Scientist: The target is a bacterial LAGLIDADG homing endonuclease domain-containing protein, with this sequence: MNTPPSIGWYLSGFSDGEGSFNVSLRQRPDHKLQWQVVLTFNVAQRDVTNLLLLQEHLQCGRLQRRSDGVHYFVVTNYVEIVEKVFPFFERFPFQSESKTKNFALFKQIAAIVYSGEHLARKGFMRIIELREKLNEGRGRKRKYEKQDVVEDFERILRNQTSDKQKLSA

The starting design is a 70-residue minibinder: SLKAFFLSDPDMRYLFGFDFAEMVAALAEKGRSFDEVDEDEEFVNAFLEAFFKGDADTAFDLFYDKYIDQ

Predicted structure:
């Protein structure tokens, strides 16, 4: 999509005020390491107009409607986040200090996921550290404490190392 | 509806399909269907709010707290 600059800056300003970059850590028994990193970009609005404009110019994402009239624009595919969402907001950067900081943190986390490095101890621990800074903002609720996630991940890695040693023998 | 939220989008099915299936199974153990949850419009709105503004697992906890762990 070739976005006219006026539209690009309009959507950047809108997303600066209304957009959210979220990192969820999910315990998954069917995952190899039992922890899943879920990345989202979303915007909530009652007026769907700017959400449709975001969808058009990002060329990704979907709309989810609530019964009370709130709409969500949502991107949950990490490839689309890295390849479509990030270039847009790099061309039309956020102007607020807080959104700029959160975007930079979110990009670092997404890079680790995009490369697959989150599947190793070092990459996953780096995501945990970065996420602590991202979620220090008002109104964010966290299910898992950092230490609980770290302890469980380390337990999983010990079990996998032991399993590899048994198979190699 | 939450059924549509989880099932109509391939990315959502990939990320959360297992979790949705577990929610359905847990309700079935209680003799309840997911239609009952989707009719609870205030809960659906609270679920989506928690899902998008918090950790996704916070939203799942709201479901289990209200419909399963009572």
């Amino acid at each position: 999509m070739n976005t006219p600059p006026s539209i690009g800056w309009y959507l950047s300003g809108f997303s600066d005020g209304e957009g959210s970059f979220n990192v969820s850590l999910r315990q998954r028994p069917d995952h190899k390491l039992q922890w899943q990193v879920v990345l989202t970009f979303n915007v909530a609005q009652r007026d769907v107009t700017n959400l449709l404009l975001l969808q058009e110019h990002l060329q990704c994402g979907r709309l989810q409607r609530r019964s009370d009239g709130v709409h969500y624009f949502v991107v949950t595919n990490y490839v689309e986040i890295v390849e479509k969402v990030f270039p847009f907001f790099e061309r039309f950067p956020f102007q607020s200090e807080s959104k700029t900081k959160n975007f930079a943190l979110f990009k670092q986390i997404a890079a680790i996921v995009y490369s697959g490095e989150h599947l190793a101890r070092k990459g996953f621990m780096r995501i945990i550290e970065l996420r602590e800074k991202l979620n220090e903002g008002r109104g964010r609720k966290r299910k898992y404490e950092k230490q609980d996630v770290v302890e469980d991940f380390e337990r999983i890695l010990r079990n996998q190392t032991s399993d590899k040693q048994k198979l190699s023998a | 509806s939450l059924k549509a939220f989880f099932l109509s989008d391939p990315d959502m099915r990939y990320l959360f399909g297992f979790d949705f299936a577990e929610m359905v199974a847990a309700l079935a153990e209680k003799g309840r269907s997911f239609d009952e949850v989707d009719e609870d419009e205030e809960f659906v709105n609270a679920f989506l709010e928690a899902f998008f503004k918090g950790d996704a697992d916070t939203a799942f906890d709201l479901f289990y707290d209200k419909y399963i762990d009572q």

What does the site look like?

Colleague: It is a surface of strands and loops, where the target's Val38, Tyr72, Val74 and Thr76 lie among basic residues such as Arg26, Arg62 and Arg66. The binder meets it mainly through helices 2, 4 and 5. All structures and outcomes here are computed, with a predicted interface score deciding each comparison in place of an assay. Each trial is compared with the template, the best design so far.

Scientist: What does the binder mutation Asp55 to Lys do?

Colleague: Predicted binding is much weaker. This loop aspartate forms a salt bridge with target Arg131 and a hydrogen bond to the backbone of Lys143. The variant cannot be placed reliably, but a positive charge would plausibly be repelled here.

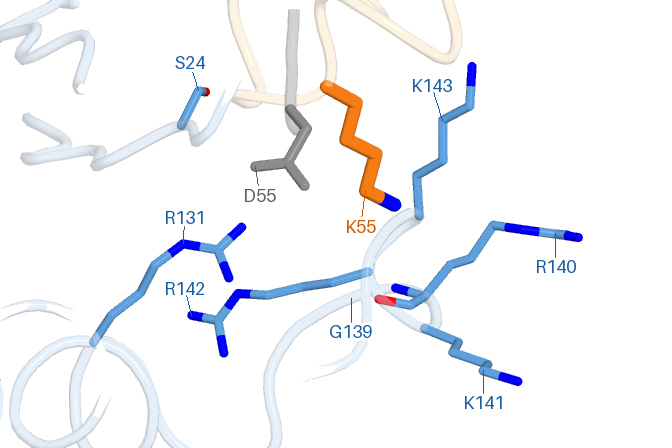
Asp55 to Lys near target Arg131 and Lys143, with the old side chain gray, the new one orange and target residues blue. In every panel, a dashed line is a polar contact in that particular model; the discussion ignores those that don't recur across predictions.

Scientist: And Asp19 to Trp with Asp61 to Tyr?

Colleague: The pair scores far below the template. It removes two salt bridges, from Asp19 in helix 2 to target Arg26 and from Asp61 in helix 5 to target Lys143. No dependable pose emerges, and either loss could be responsible.

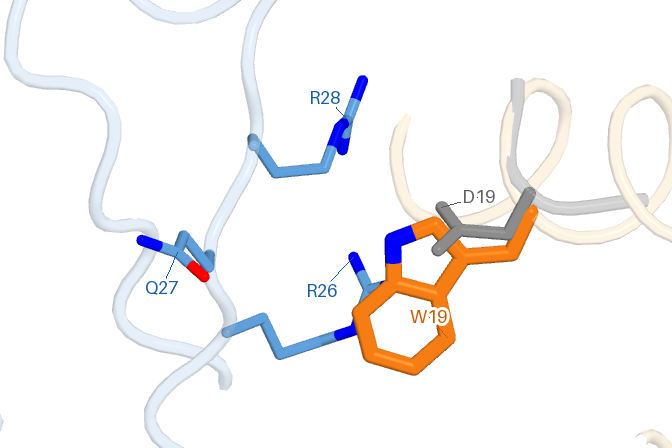
Asp19 to Trp, laid onto the earlier design's pose, near target Arg26 and Arg28.

Scientist: What about Met12 to His, in helix 2?

Colleague: Predicted affinity decreases sharply. Met12 only grazes target Arg62 and Thr76, and the variant's placement is uncertain, so the contacts don't explain this.

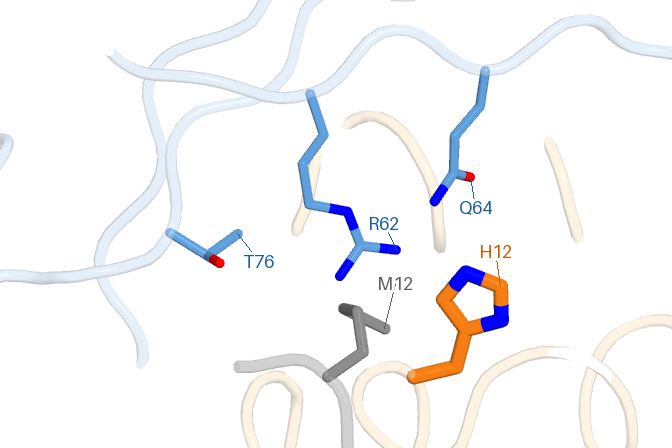
Met12 to His beside target Arg62, Gln64 and Thr76.

Scientist: How does Glu49 to Val fare, in helix 4?

Colleague: It is expected to hurt. Valine cannot keep the glutamate's salt bridge to target Arg66, and it also suits helices less well. Without a reliable pose, either explanation remains possible.

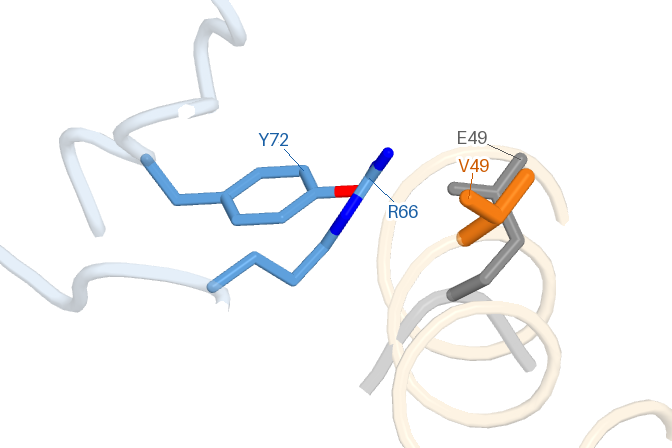
Glu49 to Val near target Arg66 and Tyr72.

Scientist: Suppose we combine Asp9 to Lys, Leu15 to Val and Glu41 to Asp.

Colleague: That is far inferior by the score. In the template, the loop residue Asp9 pairs with target Arg62, Leu15 in helix 2 rests against target Val38 and Thr76, and Glu41 in helix 4 touches target Ser67. Reversing a charge and shortening two side chains could disturb all three, though the new contacts are unresolved.

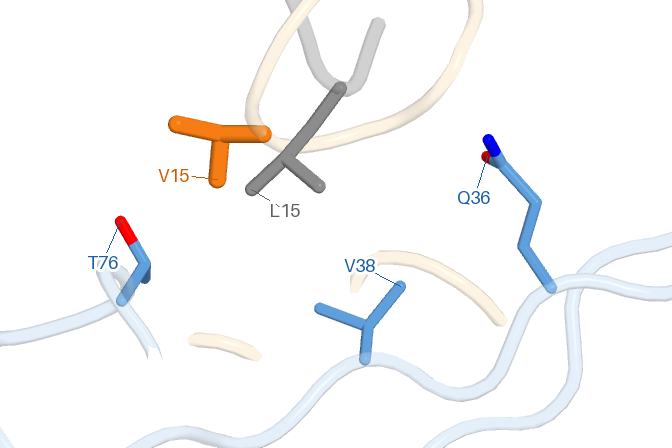
Leu15 to Val beside target Gln36, Val38 and Thr76.

Scientist: And Asp9 to Asn, Asp19 to Asn and Glu41 to Met?

Colleague: Predicted binding is again much weaker, with no trustworthy pose. Three negative charges disappear, including partners of target Arg62 and Arg26, which probably makes a poorer match for this basic surface.

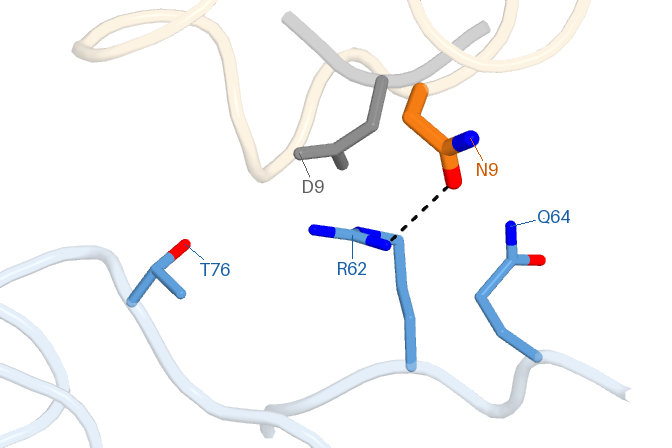
Asp9 to Asn near target Arg62, Gln64 and Thr76.

Scientist: What happens with Phe16 to Met and Asp55 to Tyr?

Colleague: Predicted affinity decreases. The binder gives up a helix 2 ring that lies against target Arg26 and Val38, along with the charge that pairs with Arg131. Where the replacements sit is unclear, and their effects cannot be separated.

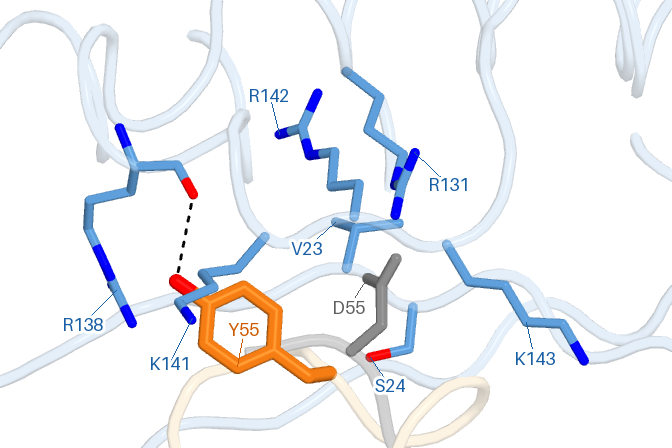
Asp55 to Tyr near target Arg131, Arg138 and Lys143.

Scientist: How about Asp19 to Gln, Leu48 to Trp and Lys53 to Asp?

Colleague: This trial scores below the template, which is still the starting design. Gln19 holds target Arg26 by a hydrogen bond in place of a salt bridge. In helix 4, Trp48 meets the same target residues as leucine, while Asp53 trades a backbone hydrogen bond to target Arg140 for a salt bridge. Other contacts go, including binder Phe52's with target Asn42, so no single mutation can be blamed.

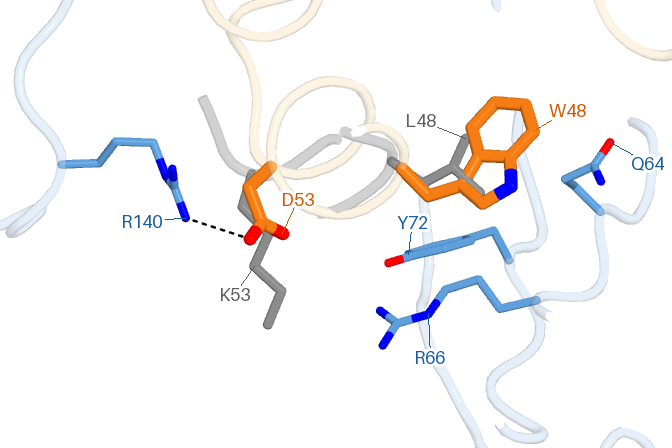
Leu48 to Trp and Lys53 to Asp, with target Gln64, Arg66, Tyr72 and Arg140.

Scientist: What does Leu15 to Tyr do?

Colleague: Predicted binding is stronger, and this becomes the template. Tyrosine keeps the contacts with target Val38 and Thr76 and also reaches Gln36, while binder Asp11 settles against target Thr76. The larger ring seems to cover the strand surface better, outweighing losses that include this position's backbone hydrogen bonds to target Arg26 and Arg28.

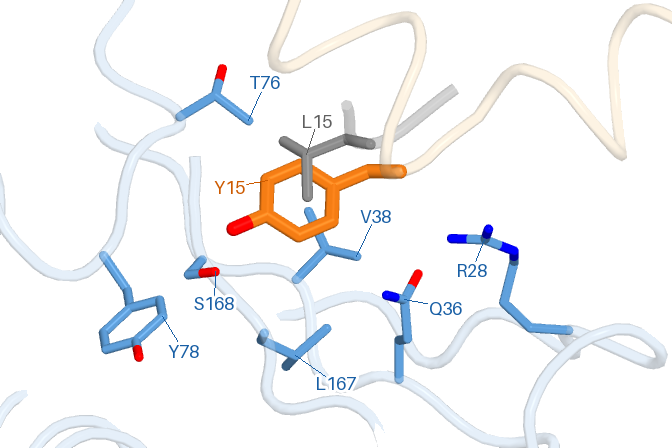
Leu15 to Tyr beside target Gln36, Val38 and Thr76.

Scientist: And Lys53 to Asp on its own?

Colleague: It is expected to help, and it is carried forward. Lysine here only brushes target Ser20 and Asn22, and aspartate only brushes Arg138 and Arg140, so the gain may reflect general charge attraction. Binder Glu49 loses its salt bridge to target Arg66, suggesting that this bridge alone doesn't explain the Glu49 to Val result.

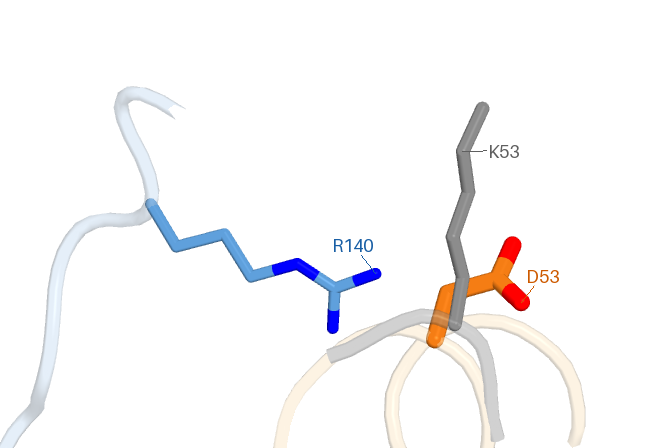
Lys53 to Asp near target Arg140.

Scientist: What about Asp9 to Asn alone?

Colleague: It is inferior by the score. Asparagine still lies against target Arg62 but forms no salt bridge. Because the two side chains are so similar in size, the charge is probably what matters.

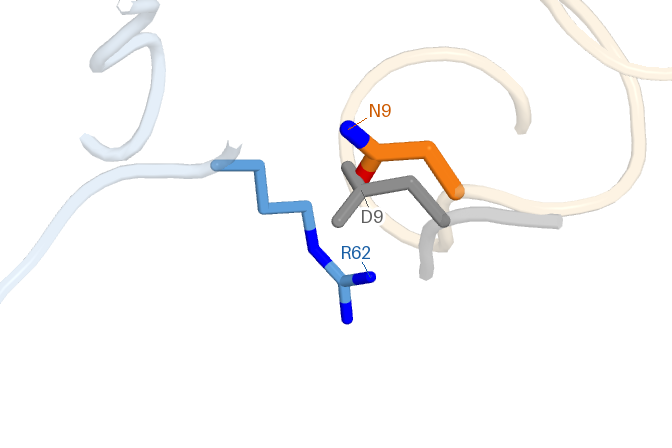
Asp9 to Asn beside target Arg62.

Scientist: How do Gly54 to Asp and Asp69 to Asn fare?

Colleague: Predicted affinity increases, and both enter the template. Gly54 in helix 4 hardly reaches the target, whereas Asp54 forms a salt bridge with target Arg140 and a backbone hydrogen bond to Arg138. Loop position 69 has no steady contact either way. That points toward Asp54, although no trial isolates it.

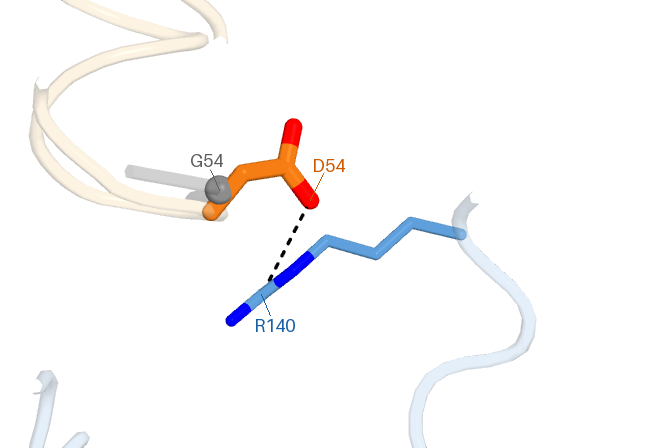
Gly54 to Asp beside target Arg140.

Scientist: In helix 2, what about Tyr14 to Lys, Phe16 to Tyr and Phe18 to Pro?

Colleague: Together they score above the template, and all are kept. Position 14 goes from skimming target Gln36 to a backbone hydrogen bond with Arg28. Tyr16 preserves the ring's contacts with target Arg26 and Val38 and adds a hydrogen bond to Ser24. Pro18 rests on target Pro29, where phenylalanine meets Arg28 and Asp30. Binder Asp11 also no longer sits close to the like-charged target Glu80. Any of these could contribute.

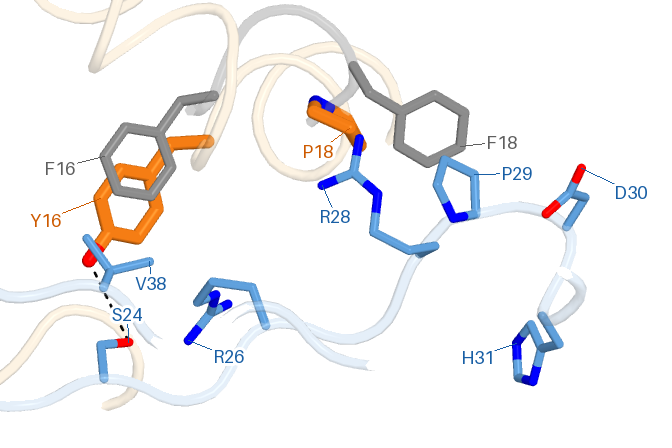
Phe16 to Tyr and Phe18 to Pro, with target Ser24, Arg26, Pro29 and Val38.

Scientist: And Lys14 to Ser with Phe60 to Glu?

Colleague: Predicted binding is much weaker. Glu60 in helix 5 gains a salt bridge to target Arg26, which phenylalanine scarcely touches, but position 14 loses its backbone bond to Arg28. Removing the ring might also loosen the binder's own core. A new salt bridge evidently doesn't guarantee a gain.

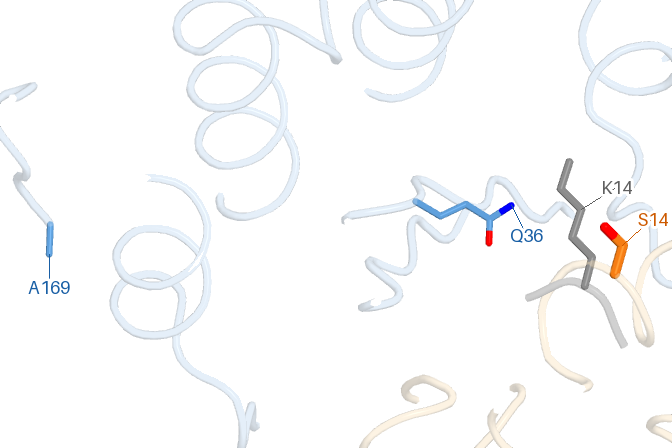
Lys14 to Ser near target Gln36 and Ala169.

Scientist: What comes of Asp19 to Leu, Phe52 to Trp and Ala56 to Ser?

Colleague: They are expected to hurt considerably. Leu19 cannot form the salt bridge to target Arg26. Trp52 stays on target Tyr72 and Val74 but leaves Asn42 for Gln64 and Thr76, while position 56 in helix 5 remains marginal. Binder Lys14, Tyr15 and Tyr16 all lose contacts, so the missing charge or the added bulk may shift helix 2.

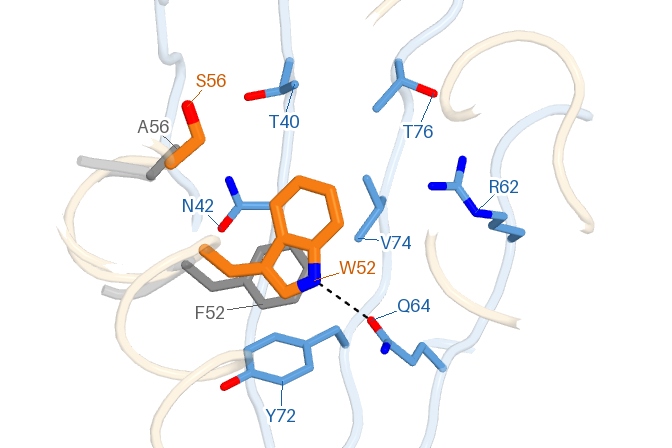
Phe52 to Trp and Ala56 to Ser, with target Asn42, Gln64, Tyr72 and Val74.

Scientist: How about Asp9 to Gln, Asn45 to Trp and Asp55 to Tyr?

Colleague: Predicted affinity decreases greatly, and no convincing pose remains. The aspartates pair with target Arg62 and, in this template, Arg138. Asn45 in helix 4 hydrogen bonds to both the backbone and side chain of target Ser67, which a bulky tryptophan is unlikely to reproduce.

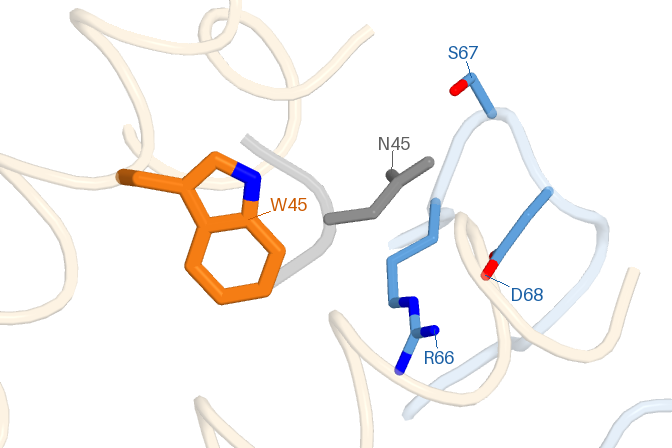
Asn45 to Trp, laid onto the earlier design's pose, near target Arg66, Ser67 and Asp68.

Scientist: What does Asp57 to Glu do, in helix 5?

Colleague: It scores below the template. Aspartate pairs with target Arg26 and touches Lys143, whereas the longer glutamate reaches Ser24, Leu25, Arg131 and Tyr144. Meanwhile binder Lys14 loses its bond to target Arg28, and binder Asp11 again approaches target Glu80. The extra reach may cost a better fit elsewhere.

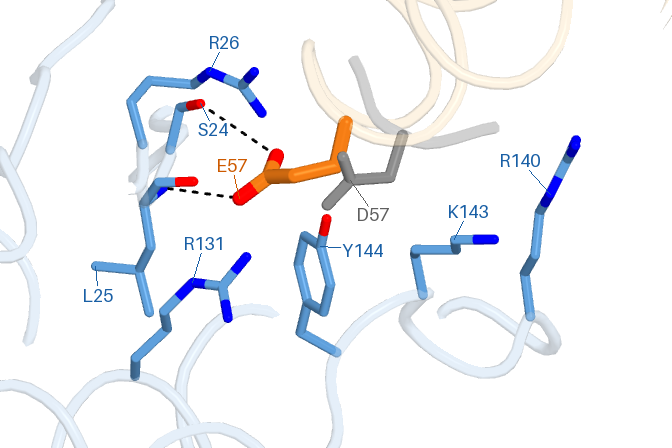
Asp57 to Glu among target Ser24, Leu25, Arg26, Arg131 and Tyr144.

Scientist: And Asp57 to Glu together with Thr58 to Asp?

Colleague: That is far inferior by the score. Glu57 now pairs with both target Arg26 and Arg131, and position 58 goes from no steady contact to grazing Lys141 and Arg142. Binder Lys14 again loses its bond to target Arg28, but the contacts don't account for so large a drop.

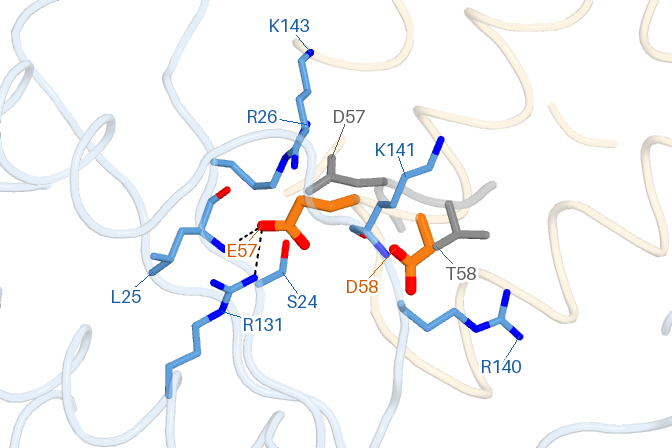
Asp57 to Glu and Thr58 to Asp near target Arg26, Arg131, Lys141 and Lys143.

Scientist: Which design is best overall?

Colleague: The one carrying Tyr14 to Lys, Leu15 to Tyr, Phe16 to Tyr, Phe18 to Pro, Lys53 to Asp, Gly54 to Asp and Asp69 to Asn. Its modelled interface is confident, and its predicted binding is much stronger than the starting design's. Its sequence is: SLKAFFLSDPDMRKYYGPDFAEMVAALAEKGRSFDEVDEDEEFVNAFLEAFFDDDADTAFDLFYDKYINQ

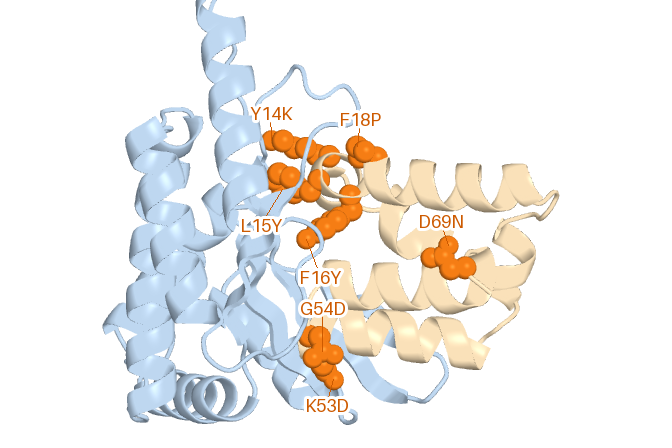
The final complex, with the target pale blue, the binder pale orange and side chains that differ from the start as orange spheres.

Scientist: So what does this target want from a binder?

Colleague: The predictions favor aromatic rings on the strands, surrounded by well-placed acids. Binder Tyr15 and Tyr16 cover target Val38, Phe52 covers target Tyr72 and Val74, and the small, polar Asn45 holds target Ser67. Aspartates suit binder position 9 facing target Arg62, positions 19 and 57 facing Arg26, and positions 53 to 55 near Arg138 and Arg140. Single mutations support Asp9, Met12, Tyr15, Glu49, Asp53, Asp55 and Asp57, while the case for the rest comes from combined changes.

The predictions disfavor neutralizing or reversing the interface acids, putting histidine at 12, or lengthening Asp57. Every trial introducing tryptophan also scores lower, though always alongside other mutations. Extra acids at 58 and 60 appear only in losing combinations, so negative charge is expected to help where its position and reach fit the target's arginines.